Substitutions in a minibinder against an ESX-1 secretion-associated protein

The target is an ESX-1 secretion-associated protein from Streptacidiphilus.

Target sequence: MTDQQFEIDVPAVLNLAQDYHAEAQGLTTDAMAFGSDAARIGQAFGVLGICDGAAEQYAGLLTSALKALGIAAETLDAEAEQLGRTTQIYMENEEQTRQRFGRVHQSF

Starting binder sequence: DRRRREIRRILREALEFLRRIFERFRERAESLRDRVRRVRRIGPEIVERIERDIRRFLDDAERFFREFARLLERLIREV

This is the structural model for those sequences.
């Protein structure tokens, strides 16, 4: 069980970190597209004269959705950063281990 | 009358776009979850943290998109 943490698949973890960054970019792009379409729809409320509070409820939901997407994107970037640090720590520990035992094997 | 049909059309387009954005978000989250499960020897604490975060994001996004969809569906009926 703990042995699994000492044998991290570094290339797979780094690839996963890049996947997280890519998905954060995708969420940001989706949020911008959604915000742009939602703003156009909000203008239609004004042009069409709907005044029963629907425009305000729509604006409130739009603001909450954009904030949630932004937080999701930021969290995915933070997860990618933590994956990178995990890999860095593992590689530093592995290098330290090699330096300790490297002299024993140099005669080969 | 014509205004009502145009409003309904705009609202239906918004609803369809909202559904597509949520589906893309869900697919991204599930793809990441599946990739984490396939990485051997990443550490059980890391896997648990990532899966918990993905579940929270998916639950939050689903809740917001459901509320948004309910609003749009109601407006389509009332206009």
């Amino acid at each position: 069980m703990t042995d699994q943490q000492f044998e991290i698949d570094v290339p797979a973890v780094l690839n996963l970190a890049q996947d997280y960054h890519a998905e954060a970019q995708g969420l940001t792009t989706d949020a911008m597209a959604f915000g742009s379409d939602a703003a156009r729809i909000g203008q239609a409320f004004g042009v069409l004269g709907i005044c029963d509070g629907a425009a305000e409820q729509y604006a409130g939901l739009l603001t909450s959705a954009l904030k949630a997407l932004g937080i999701a994107a930021e969290t995915l970037d933070a997860e990618a950063e933590q994956l990178g640090r995990t890999t860095q720590i593992y590689m530093e520990n592995e290098e330290q281990t090699r330096q300790r035992f490297g002299r024993v094997h140099q005669s080969f | 009358d014509r205004r009502r049909r145009e409003i309904r059309r705009i609202l239906r387009e918004a609803l369809e776009f909202l559904r597509r954005i949520f589906e893309r978000f869900r697919e991204r989250a599930e793809s990441l979850r599946d990739r984490v499960r396939r990485v051997r020897r990443i550490g059980p604490e890391i896997v648990e943290r990532i899966e918990r975060d993905i579940r929270r994001f998916l639950d939050d996004a689903e809740r917001f998109f459901r509320e948004f969809a309910r609003l749009l569906e109601r407006l389509i009926r009332e206009v």

All structures and binding effects here are computed predictions, not experimental findings.

Q: The first trial changes the binder's Ile50 to Met and Phe57 to Leu. In the starting design, our first reference, Ile50 touches target Leu83, and Phe57 target Thr75 and Leu76. Is the variant better, worse or the same?

A: Better, by prediction, and it becomes the reference. Met50 keeps target Leu83 and adds Leu16 and Tyr20, while Leu57 meets target Ala72 and Leu76. Methionine's flexible reach may help, though neither substitution is tested alone.

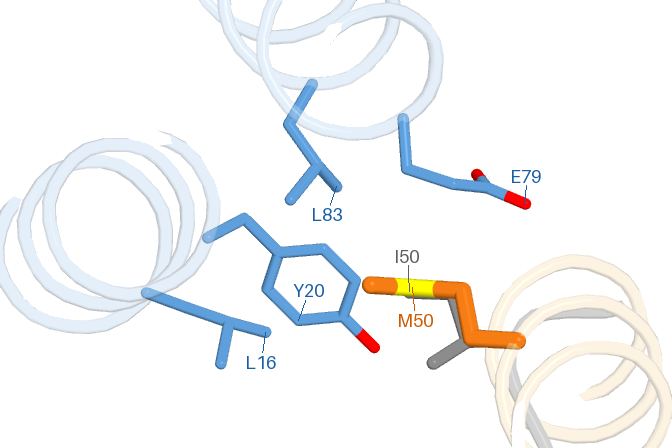
Ile50 to Met near target Leu16, Tyr20, Glu79 and Leu83, with the old side chain gray, the new orange and target residues blue. In every panel, a dashed line is a polar contact in that particular model; the text counts only contacts that most of the models share.

Q: Binder Arg35 forms a salt bridge with target Asp19, and binder Leu71 lies against target Gln57, Tyr58 and Leu61. Do Arg35 to Lys and Leu71 to Phe disrupt association?

A: No, predicted association is strongly promoted, and this becomes the reference. Lys35 preserves the bridge, and Phe71 adds target Ala54 to leucine's contacts. The ring plausibly covers this patch more fully, although the pair shares the credit.

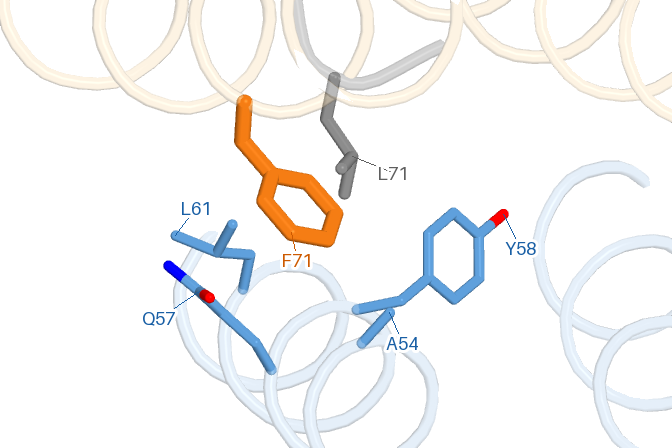
Leu71 to Phe beside target Ala54, Gln57, Tyr58 and Leu61.

Q: Binder Arg28 bridges to target Glu23 and Asp30, touches Leu27 and hydrogen-bonds to the Gly26 backbone. Binder Leu32 contacts target Asp19, Tyr20, Glu23 and Leu76. What would you expect from Arg28 to Lys with Leu32 to Gln?

A: Probably much weaker binding, so the reference stands. Lys28 retains only target Glu23, and Gln32 loses target Asp19 and Leu76. Lysine likely cannot match arginine's branched reach, and glutamine offers less nonpolar surface.

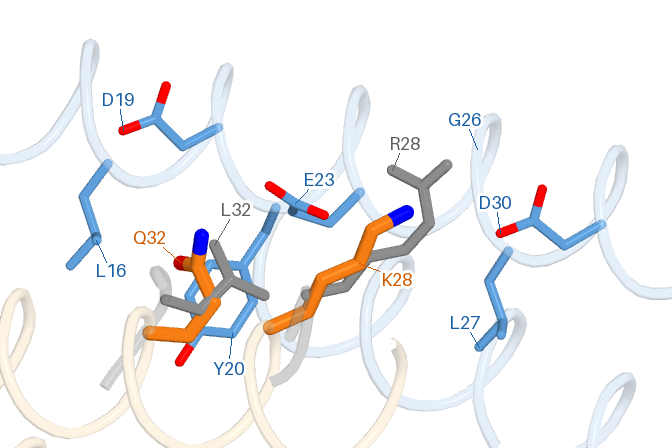
Arg28 to Lys and Leu32 to Gln near target Asp19, Tyr20, Glu23, Gly26, Leu27 and Asp30.

Q: Binder Arg24 rests against target Asp30 in a salt bridge, loop residue Gly43 grazes target Phe6, and binder Ala61 has no steady partner. With Arg24 to Lys, Gly43 to Pro and Ala61 to Phe, is binding tighter or looser?

A: Looser in the model, and none is kept. Lys24 holds the bridge with less packing, Pro43 meets target Ile8, and Phe61 reaches target Leu69. These contacts do not readily explain the decline.

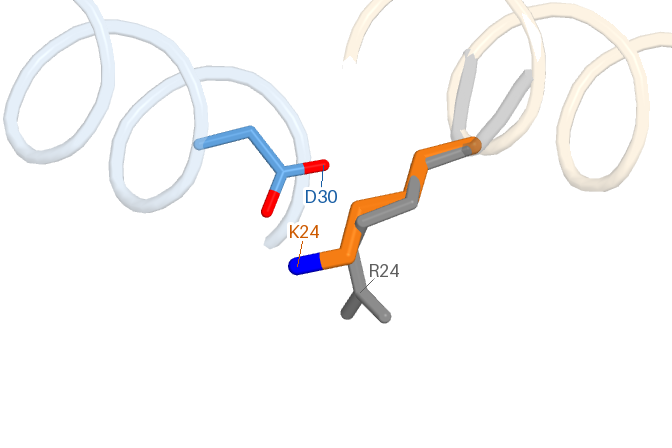
Arg24 to Lys beside target Asp30.

Q: This trial pairs Arg24 to Lys, at the bridge to target Asp30, with Arg70 to Ala, where the binder makes no steady contact. Better, worse or the same?

A: About the same, as computed, so the reference stays. Lys24 keeps both bridge and packing, and Ala70 remains away from the target. Either positive side chain seems to serve at position 24.

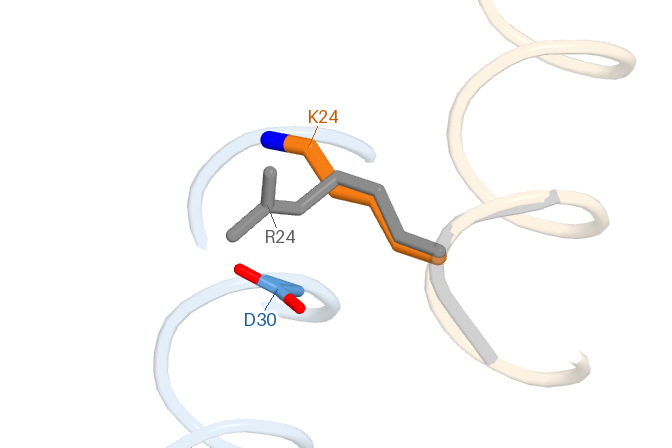
Arg24 to Lys with target Asp30.

Q: On the binder's second helix, Phe64 touches target Ser64, and Phe68 touches target Tyr58, Leu61 and Leu62. Do Phe64 to Tyr and Phe68 to Met disrupt association?

A: Yes, in the prediction, and both are dropped. Tyr64 adds target Ala68 and Met68 adds target Phe34, but the binder's first helix loses contact with target Leu48 and, through Phe17, Ile41. The original rings may seat the helices better.

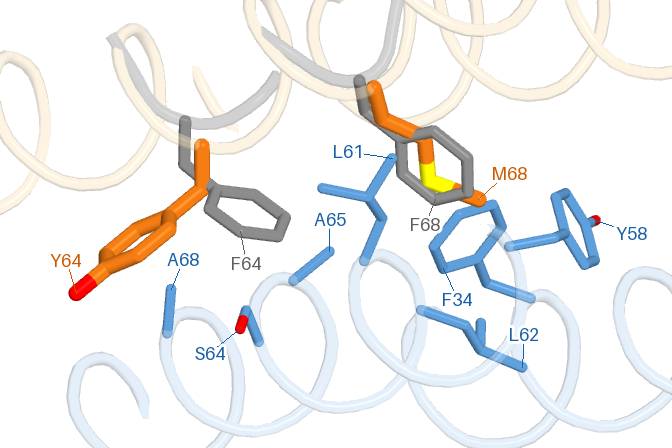
Phe64 to Tyr and Phe68 to Met among target Phe34, Tyr58, Leu61, Leu62, Ser64 and Ala68.

Q: Binder Ile21 contacts target Asp30, Phe34 and Leu69; binder Arg24 pairs with Asp30, and Gly43 brushes target Phe6. What should Ile21 to Val, Arg24 to Lys and Gly43 to Pro do to binding?

A: Probably nothing, leaving the reference in place. Val21 loses target Leu69, Lys24 keeps its bridge, and Pro43 meets target Phe6 and Ile8. Small gains and losses may cancel.

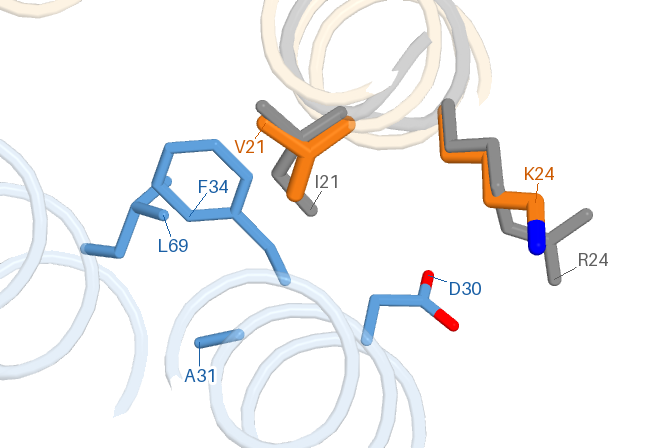
Ile21 to Val and Arg24 to Lys near target Asp30, Phe34 and Leu69.

Q: Binder Ile10 sits against target Ile41 and Leu48, while binder Ala61 lacks a steady contact. Do Ile10 to Leu and Ala61 to Phe tighten or loosen binding?

A: Neither; predicted binding is similar, and the reference holds. Leu10 only skims its patch, while Phe61 reaches target Leu69. Each substitution from the fourth trial has now appeared in a neutral variant, so that decline may reflect their combination.

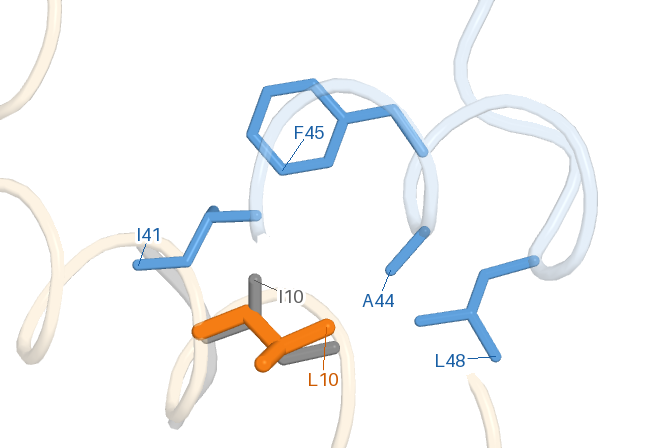
Ile10 to Leu near target Ile41, Ala44, Phe45 and Leu48.

Q: Binder Leu18 touches target Phe34, and binder Arg74 grazes target Gln57. Is the variant with Leu18 to Ile and Arg74 to Lys better, worse or the same?

A: Worse, by prediction, and it is set aside. Ile18 still meets target Phe34, Lys74 has no steady partner, and binder Glu6, Phe17 and Arg24 each lose packing. Isoleucine's branch near the backbone might shift the first helix.

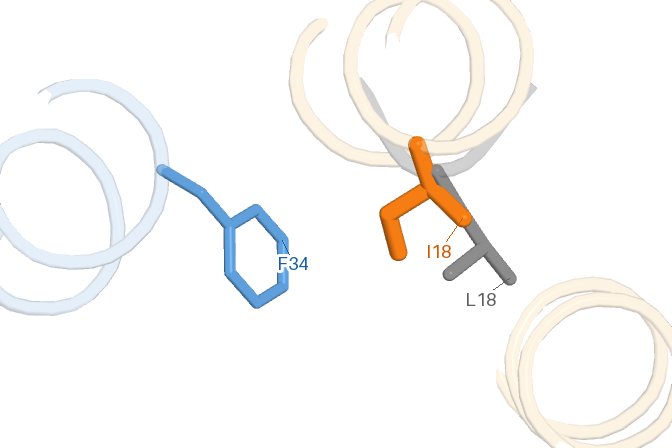
Leu18 to Ile beside target Phe34.

Q: Binder Glu13 rests on target Ile41, and binder Phe25 on target Leu27 and Ala72. Do Glu13 to Ala and Phe25 to Met disrupt association?

A: Yes, modelled association suffers greatly, so the reference remains. Ala13 hardly reaches target Ile41, which binder Ile10 also loses, and Met25 keeps only target Leu27. Both replacements probably leave nonpolar surface less well covered.

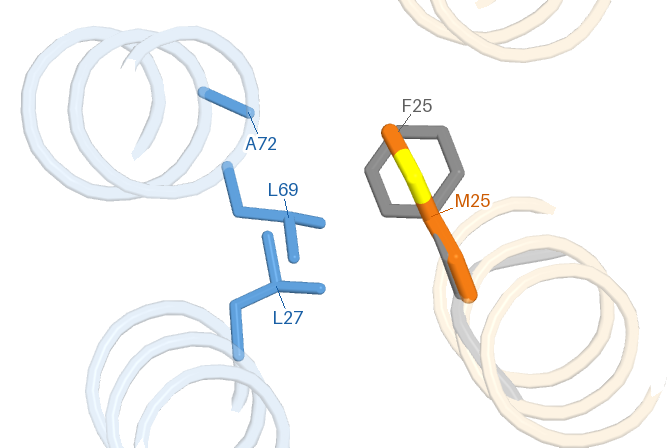
Phe25 to Met near target Leu27, Leu69 and Ala72.

Q: Binder Arg24 bridges to target Asp30, and binder Leu32 nestles among target Asp19, Tyr20, Glu23 and Leu76. What would you expect from Arg24 to Asn with Leu32 to Tyr?

A: Probably far weaker binding, and neither is adopted. The model cannot place this binder reliably, so its contacts are unknown. Asparagine lacks the charge for a salt bridge, and tyrosine may overcrowd leucine's site.

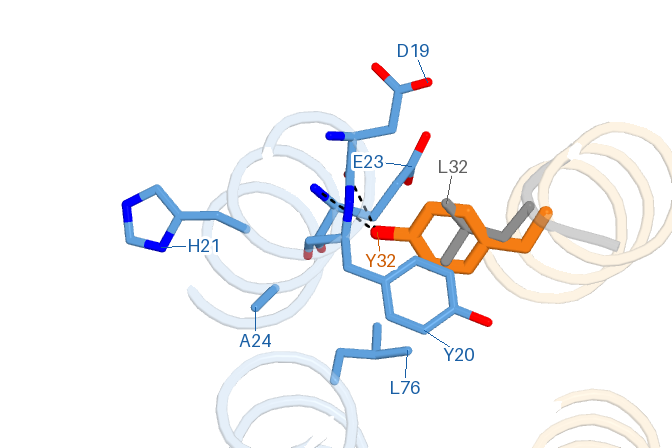
Leu32 to Tyr near target Asp19, Tyr20, Glu23 and Leu76.

Q: Binder Arg3 hydrogen-bonds to the target's Leu48 backbone. In the binder's loop, Arg40 brushes target Asp9, and Arg41 bridges to target Glu7 and bonds backbone to backbone with Asp9. Do Arg3 to Lys, Arg40 to Gly and Arg41 to Tyr tighten or loosen binding?

A: They loosen predicted binding and are discarded. Lys3 touches target Leu48 without the bond, Gly40 has no steady contact, and Tyr41 meets only target Ile8. Losing the polar links to this acidic stretch is a likely cost.

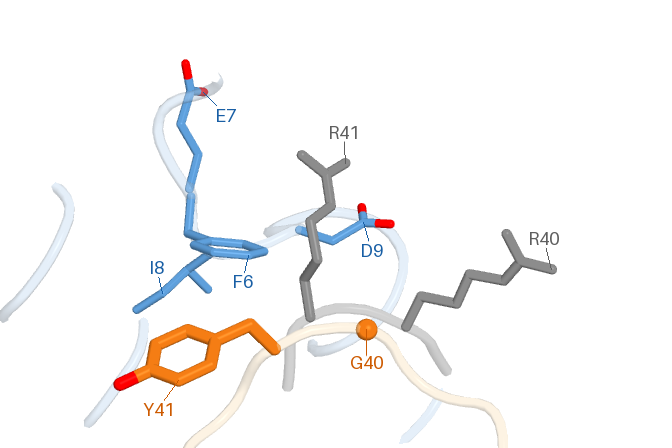
Arg40 to Gly and Arg41 to Tyr along target Phe6, Glu7, Ile8 and Asp9.

Q: Binder Glu13 touches target Ile41, and binder Ile21 touches target Asp30, Phe34 and Leu69. With Glu13 to Gln and Ile21 to Arg, is the design better, worse or the same?

A: Far worse, as computed, so the reference is unchanged. Gln13 leaves the target. Arg21 bridges to target Asp30 and Asp37 but gives up the nonpolar contacts, and binder Arg24 loses Asp30. The new bridges apparently cannot repay those losses.

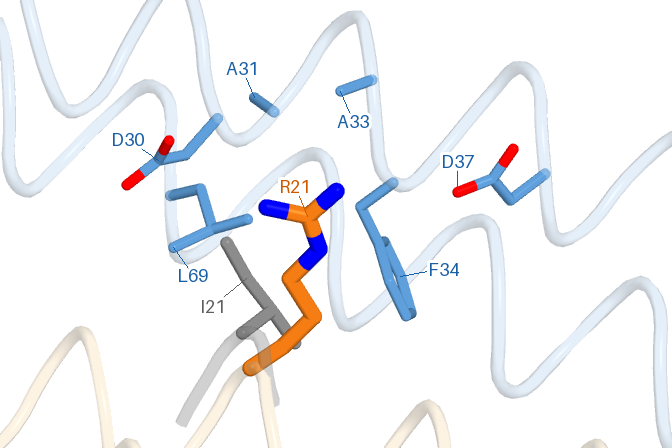
Ile21 to Arg near target Asp30, Phe34, Asp37 and Leu69.

Q: Binder Ile10 contacts target Ile41 and Leu48, binder Leu18 contacts target Phe34, and binder Ile21 contacts target Asp30, Phe34 and Leu69. Do Ile10 to Leu, Leu18 to Gly and Ile21 to Val disrupt association?

A: No, predicted association is promoted, and this becomes the reference. Leu10 keeps target Ile41, Val21 keeps isoleucine's partners, and Gly18 scarcely reaches target Phe34. Binder Phe65 and Phe68 now meet Phe34, and binder Phe25 gains target Leu69. Smaller residues may let these rings settle closer, though no substitution is isolated.

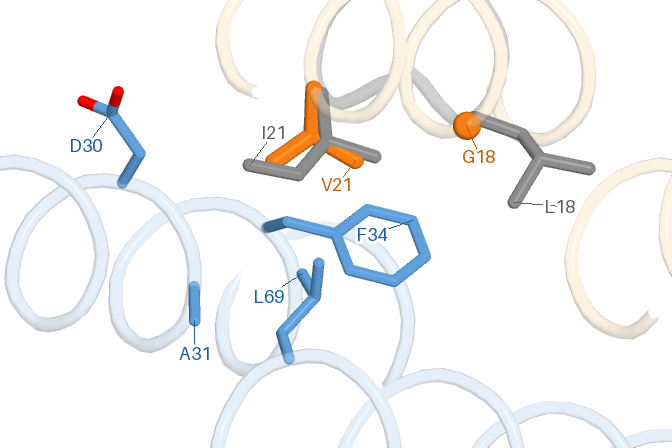
Leu18 to Gly and Ile21 to Val near target Asp30, Phe34 and Leu69.

Q: Binder Arg41 engages target Gln4, Glu7, Ile8 and Asp9. Binder Ile46 skims target Leu83 and Thr86, and binder Ala61 skims target Ala68. What should Arg41 to Gly, Ile46 to Gln and Ala61 to Phe do to binding?

A: Probably weaken it greatly, so none carries forward. Gln46 hydrogen-bonds to target Thr86 and Phe61 meets target Ala68, Leu69 and Ala72, but Gly41 merely grazes target Ile8. As with Tyr41, the lost loop anchor is a plausible cause.

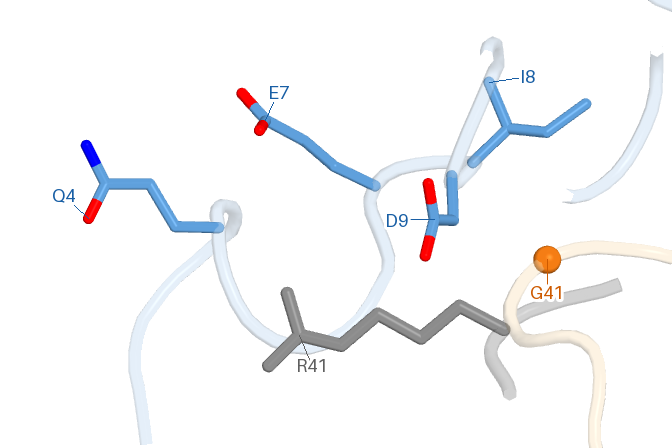
Arg41 to Gly beside target Gln4, Glu7, Ile8 and Asp9.

Q: Binder Leu32 contacts target Asp19, Tyr20, Glu23 and Leu76, and binder Phe64 covers target Ser64, Ala65 and Ala68. Do Leu32 to Glu and Phe64 to Asp tighten or loosen binding?

A: Modelled binding is much looser, and the reference stands. Glu32 loses target Leu76 and sits near the like charges of Asp19 and Glu23, while Asp64 loses target Ala65. Repulsion and the cost of burying charge probably contribute.

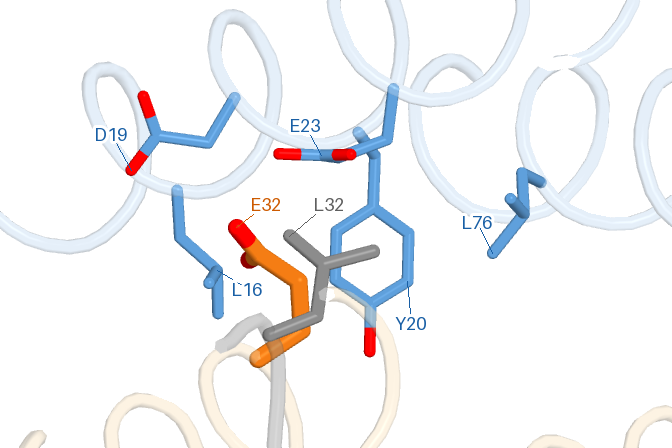
Leu32 to Glu near target Asp19, Tyr20, Glu23 and Leu76.

The best design comes from the fourteenth trial and is predicted to bind far better than the start. It carries Ile10 to Leu, Leu18 to Gly, Ile21 to Val, Arg35 to Lys, Ile50 to Met, Phe57 to Leu and Leu71 to Phe.

Final binder sequence: DRRRREIRRLLREALEFGRRVFERFRERAESLRDKVRRVRRIGPEIVERMERDIRRLLDDAERFFREFARFLERLIREV

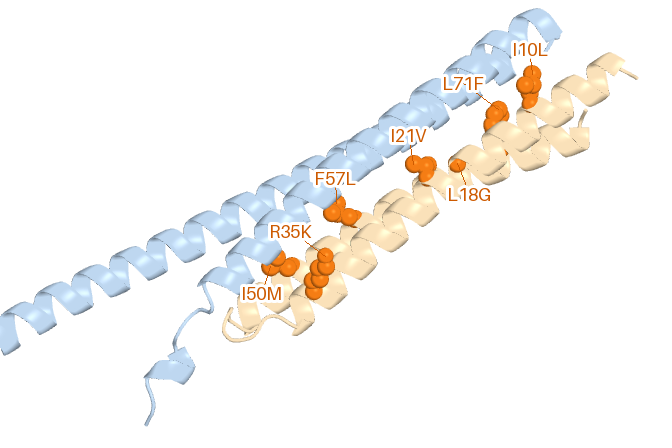
The whole final complex, target pale blue and binder pale orange, with side chains changed from the start as orange spheres.

For this target, the predictions favor a nonpolar core edged with positive charge. The core uses phenylalanine at binder positions 17, 25, 64, 65, 68 and 71, leucine at 32 and 57, and methionine at 50, with small residues at 18 and 21 around target Phe34. At the edge, binder Arg28 serves target Glu23 and Asp30, binder Arg41 serves target Glu7, and arginine or lysine at 24 and 35 serves target Asp30 and Asp19.

Since substitutions came in groups, individual effects remain inferences. Still, the predictions argue against charge at binder positions 21, 32 or 64, polar or bulky replacements for Leu32, and giving up Glu13, Phe25, Arg28 or Arg41.